User: The target is ribonuclease P protein Rpp29 from Vulcanisaeta.

Target sequence: MSKPLLFKFIETVNCRNKSLNGVSGIVIDETAKTVKVLTLTGSIKVIIKEDCWFYVNINNCTYLVNGRKLILKGGKGKFLNS

Starting antibody Fv, numbered sequentially along its heavy (H:) and light (L:) chains: VH: QVQLQESGPGLVKPSETLSLTCTVSGFLDIYDIWHWVRQAPGKGLEWLGVIFINGYALYNTPFTSRLTISVDTSKNQFSLKLSSVTAADTAVYYCARTEDETLLHWGQGTLVTVSS VL: EIVLTQSPDFQSVTPKEKVTITCRASQSVSNQLHWYQQKPDQSPKLLIKHATTLESGIPSRFSGSGSGTDFTLTINSLEAEDAATYYCQQNRAFPTTFGQGTKLEIK

All structures and binding effects here are computed predictions, not measurements.

With H:Y31K, H:N54S, H:Y56S and H:E101A, would you call the mutant a stronger or weaker binder?

Reply: Weaker, by prediction. In the starting design, our baseline, H:Tyr31 rests against target Ile28 and Ile44, and H:Tyr56 against target Phe9. H:Asn54 hydrogen-bonds to the target's Phe7 backbone, while H:Glu101 meets target Thr41 and hydrogen-bonds to Ser43. The mutant cannot be placed reliably, and no single substitution can be blamed.

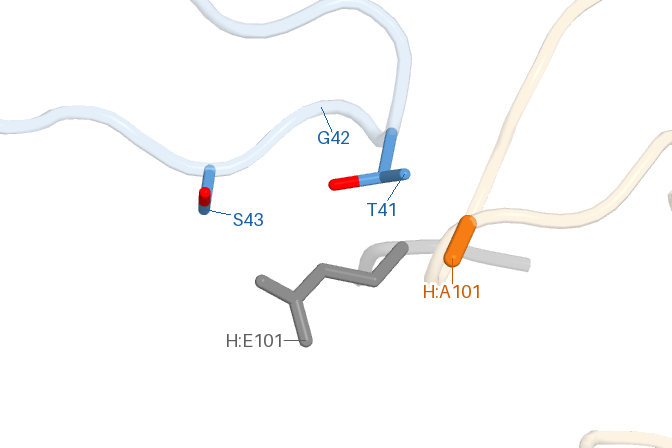
H:E101A beside target Thr41, Gly42 and Ser43, with the old side chain gray, the new one orange and target residues blue. Only one of the repeated predictions is pictured each time, with dashes for its possible hydrogen bonds; the text goes by what most predictions agree on, which may be fewer bonds.

User: Would H:Y31L alone compromise the hold on the target?

Reply: Yes, the predicted hold is far weaker. Leucine's contacts are uncertain, but it is also hydrophobic, so target Ile28 and Ile44 may need the reach and broad face of the tyrosine ring.

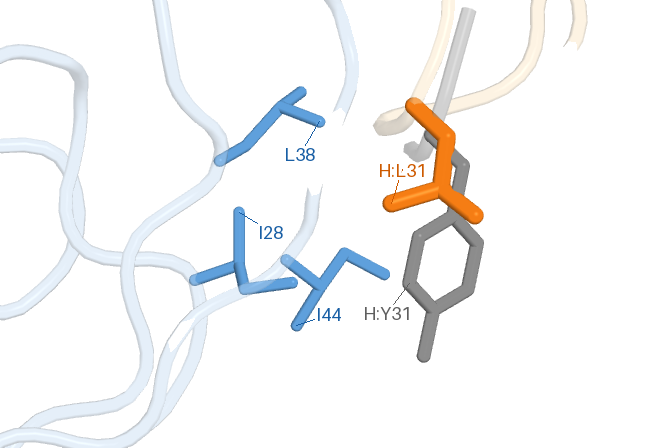
H:Y31L beside target Ile28, Leu38 and Ile44.

User: Should I expect H:I30A, H:N54Y, H:E101Y and L:N91H to boost binding?

Reply: No, expect a steep decline. In the baseline, H:Ile30 grazes target Ile28 and Leu38, and both L:Asn91 and H:Glu101 touch target Thr41. Two new rings might crowd that threonine, but no dependable arrangement emerges to show it.

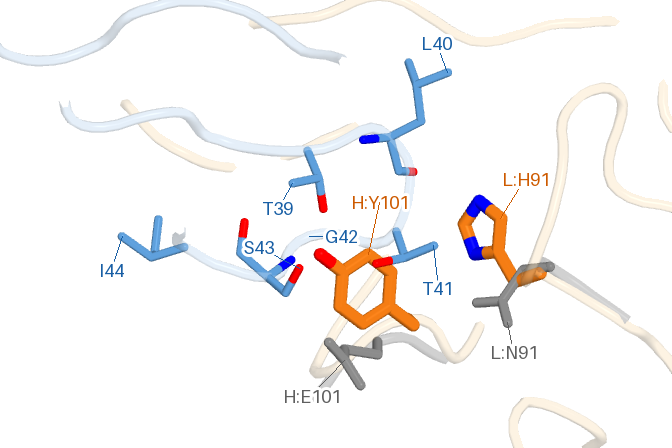
H:E101Y and L:N91H overlaid on the baseline pose, near target Leu40, Thr41 and Ser43.

User: Before I put H:L58D on the order sheet, does it hurt binding?

Reply: Yes, predicted binding suffers. H:Leu58 lies against target Phe9 and Leu40. The mutant's placement is unclear, but burying a carboxylate beside those nonpolar side chains is probably costly.

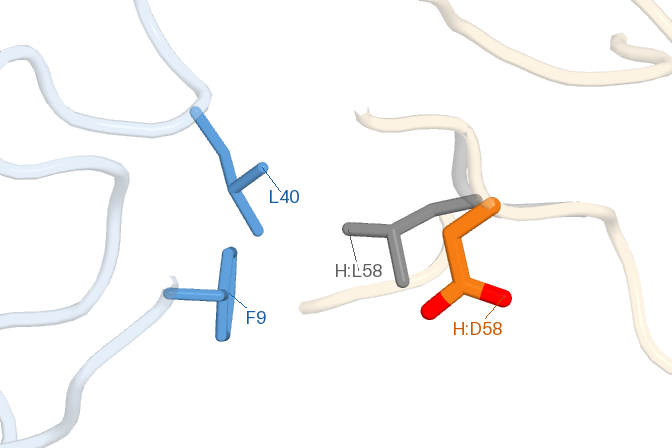
H:L58D overlaid on the baseline pose, beside target Phe9 and Leu40.

User: Does H:Y56N make a stronger or weaker binder?

Reply: Much weaker, as modelled. The tyrosine's contact with target Phe9 has no clear replacement, since the complex becomes uncertain. A short, polar amide presumably covers that ring poorly.

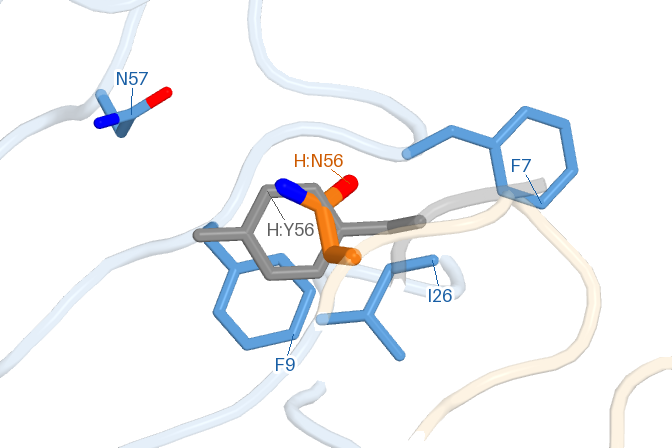
H:Y56N near target Phe7, Phe9 and Ile26.

User: Would L:N91Q loosen the hold?

Reply: Yes, a looser hold is expected. L:Asn91 fits against target Thr41, and glutamine carries the same amide one carbon further out. That suggests limited room, though its position is unresolved.

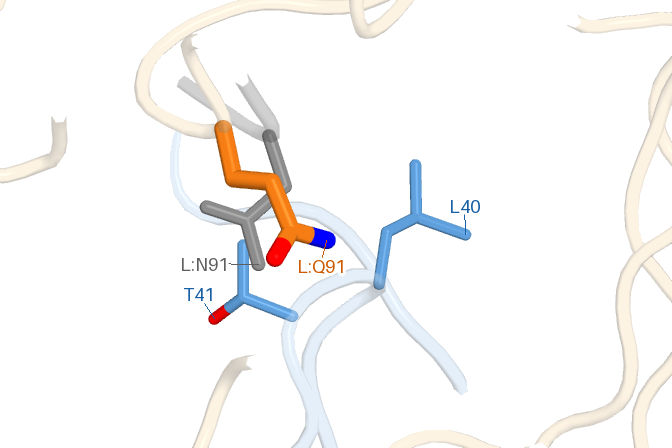
L:N91Q beside target Leu40 and Thr41.

User: Should I expect a boost from H:Y31G, H:Y56V, H:T98D and L:N91D?

Reply: No, expect a large drop. Both tyrosine rings go, and acids replace L:Asn91 and H:Thr98, which skims target Thr41 and Gly42. Lost packing and charge near that loop could both contribute, but there is no trustworthy pose to check.

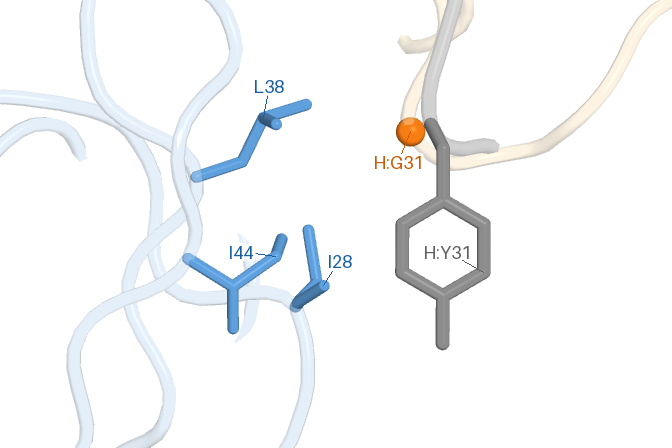
H:Y31G overlaid on the baseline pose, near target Ile28, Leu38 and Ile44.

User: Before I order H:Y56I, does it hurt binding?

Reply: Yes, computed binding falls, though less sharply than with asparagine. The new contacts are uncertain. Isoleucine may preserve some nonpolar character beside target Phe9 without matching an aromatic ring.

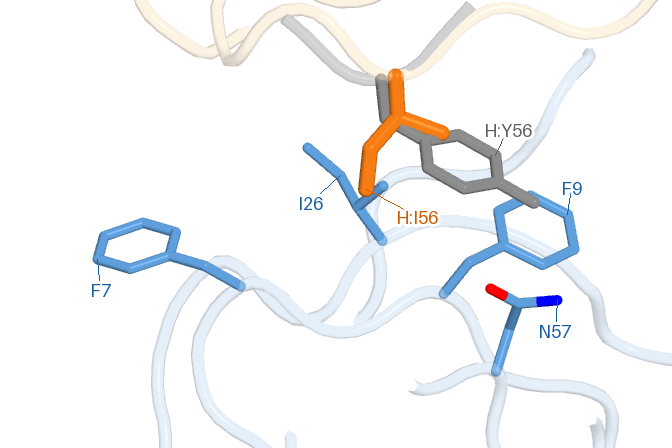
H:Y56I near target Phe7, Phe9 and Ile26.

User: Would you call the H:I30D mutant stronger or weaker?

Reply: Weaker, in the prediction. H:Ile30 only brushes target Ile28 and Leu38, and the mutant has no settled placement, so contacts explain little. A charge may be unwelcome at this hydrophobic edge, or the binder's loop may need the isoleucine.

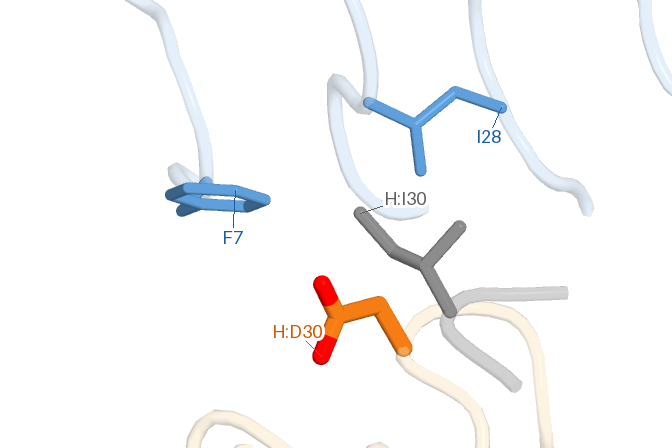
H:I30D near target Phe7 and Ile28.

User: Would H:I30V, H:F52Y, H:Y56R and H:E101A compromise the hold?

Reply: Yes, severely, the prediction says. H:Phe52 nestles among target Ile26, Leu38 and Leu40, where an added hydroxyl might lack a partner. But the ring at H:56 and the hydrogen-bonding group at H:101 also go, and the unresolved complex cannot separate these effects.

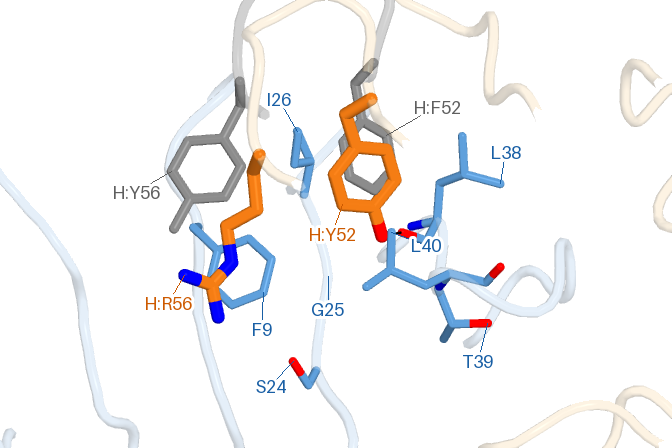
H:F52Y and H:Y56R near target Phe9, Ile26, Leu38 and Leu40.

User: Should H:L28I, H:I30E, H:F52Y and L:P95S boost binding?

Reply: No, expect a sharp decline. Neither H:Leu28 nor L:Pro95 consistently touches the target, though they could shape the binder's loops. The acid at H:30 and hydroxyl at H:52 are also suspects, but how this mutant would sit is unknown.

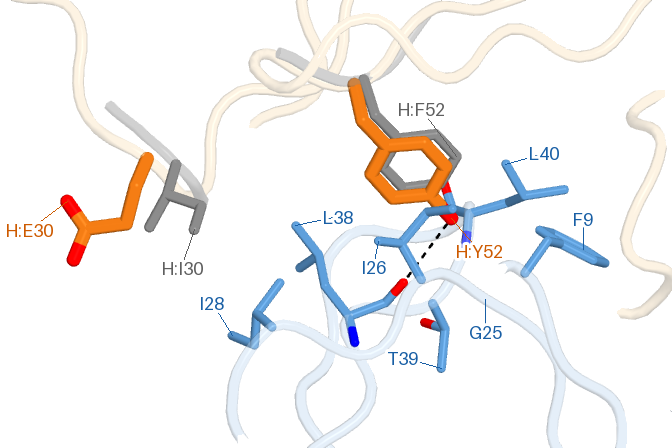
H:F52Y and H:I30E near target Ile26, Ile28, Leu38 and Leu40.

User: Before H:N54V goes on the order sheet, does it hurt binding?

Reply: No, it is predicted to help greatly, and this mutant becomes the baseline. Asparagine's hydrogen bond to the target's Phe7 backbone gives way to valine packing against target Phe7 and Ile26. Covering that nonpolar patch apparently outweighs losing both the bond and the packing of L:Phe94 against target Leu40.

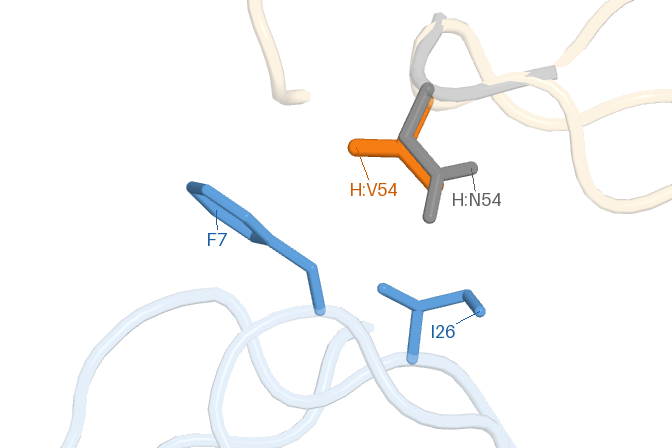
H:N54V beside target Phe7 and Ile26.

User: If H:L58Y is added, is the result stronger or weaker?

Reply: Stronger, as computed, so it joins H:N54V in the baseline. Tyrosine meets target Phe9 and Leu40 just as leucine does, perhaps with a broader surface. L:Phe94 also regains target Leu40 and reaches Thr41.

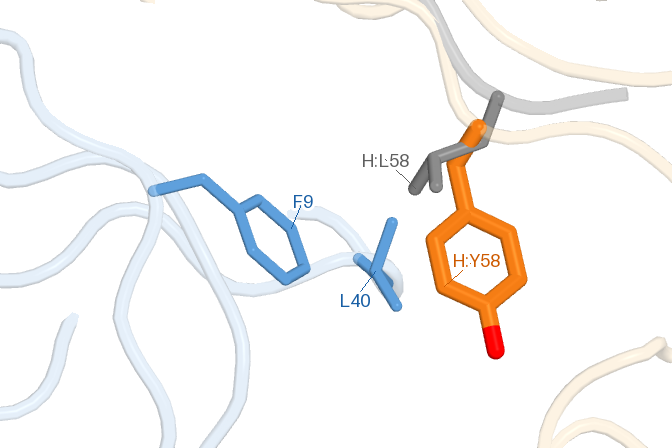
H:L58Y beside target Phe9 and Leu40.

User: Would H:D32K, H:W34Y, H:Y58V and L:E55Q compromise that hold?

Reply: Unlikely; the modelled hold tightens, and all four enter the baseline. H:Val58 keeps target Leu40 but gives up Phe9. H:Lys32 lightly touches target Leu38, where aspartate has no regular contact, and neither H:34 nor L:55 steadily meets the target before or after.

Elsewhere, H:Ile33 gains target Thr41, while H:Ile30, H:Phe52 and L:Phe94 lose packing against target Ile28, Phe9 and Leu40, respectively. These contacts do not explain the gain, and no one substitution can take the credit.

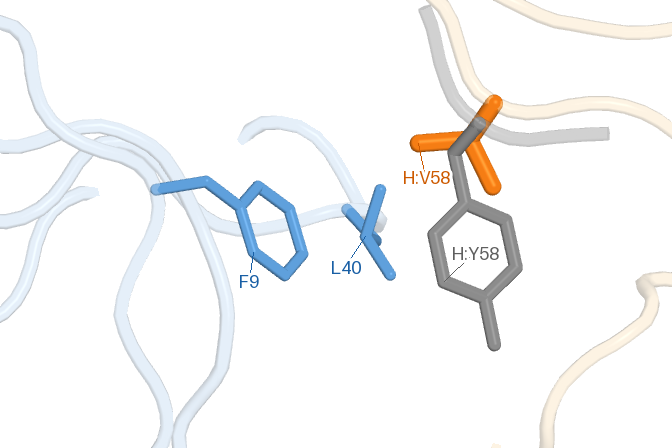
H:Y58V beside target Phe9 and Leu40.

User: Should I expect H:V54I, H:T98S, L:N91L and L:F94Y to boost binding?

Reply: No, expect a large decline, so the baseline stays. The first three positions keep their target partners, and L:Tyr94 leans more fully on target Leu40 than phenylalanine does. However, H:Glu101 loses the hydrogen bond it makes to target Thr41 in the baseline. Leucine at L:91 might disturb that polar spot, though its effect is not isolated.

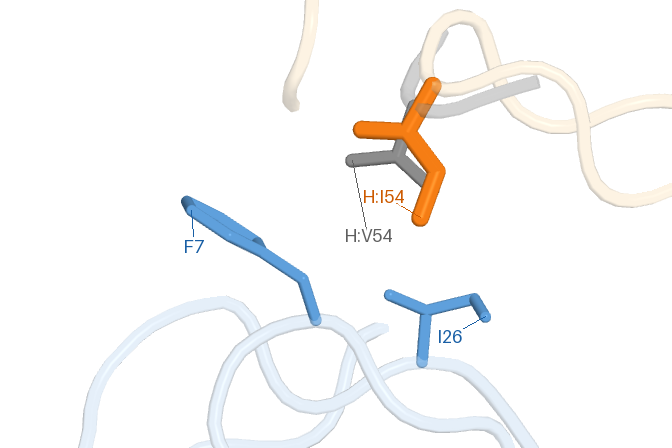
H:V54I beside target Phe7 and Ile26.

User: Which design ranks highest overall?

Reply: The one carrying H:D32K, H:W34Y, H:N54V, H:L58V and L:E55Q relative to the start. It is predicted to bind far better, with a confidently modelled interface.

Its sequence: VH: QVQLQESGPGLVKPSETLSLTCTVSGFLDIYKIYHWVRQAPGKGLEWLGVIFIVGYAVYNTPFTSRLTISVDTSKNQFSLKLSSVTAADTAVYYCARTEDETLLHWGQGTLVTVSS VL: EIVLTQSPDFQSVTPKEKVTITCRASQSVSNQLHWYQQKPDQSPKLLIKHATTLQSGIPSRFSGSGSGTDFTLTINSLEAEDAATYYCQQNRAFPTTFGQGTKLEIK

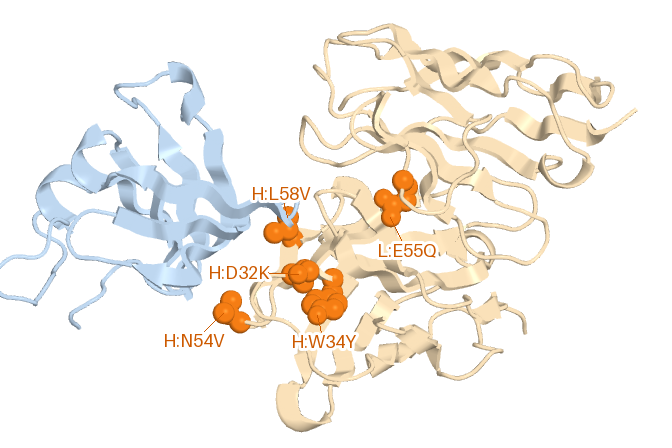
The whole final complex, with the target pale blue, the binder pale orange and side chains that differ from the start as orange spheres.

User: What does this target want from a binder?

Reply: The predictions favor nonpolar cover for its strands. That means H:Tyr31 on target Ile28 and Ile44, H:Tyr56 on target Phe9 and Ile26, and H:Ile33 and H:Phe52 around target Leu38 and Leu40. Valine at H:54, against target Phe7 and Ile26, gives the clearest single gain. H:58 suits an uncharged side chain that reaches target Leu40: tyrosine beats leucine, while valine is supported only in combination. At the target's Thr41 loop, they favor keeping polar H:Glu101 and L:Asn91.

They argue against nonaromatic replacements at H:31 and H:56, acids at H:30 and H:58, and a longer side chain at L:91.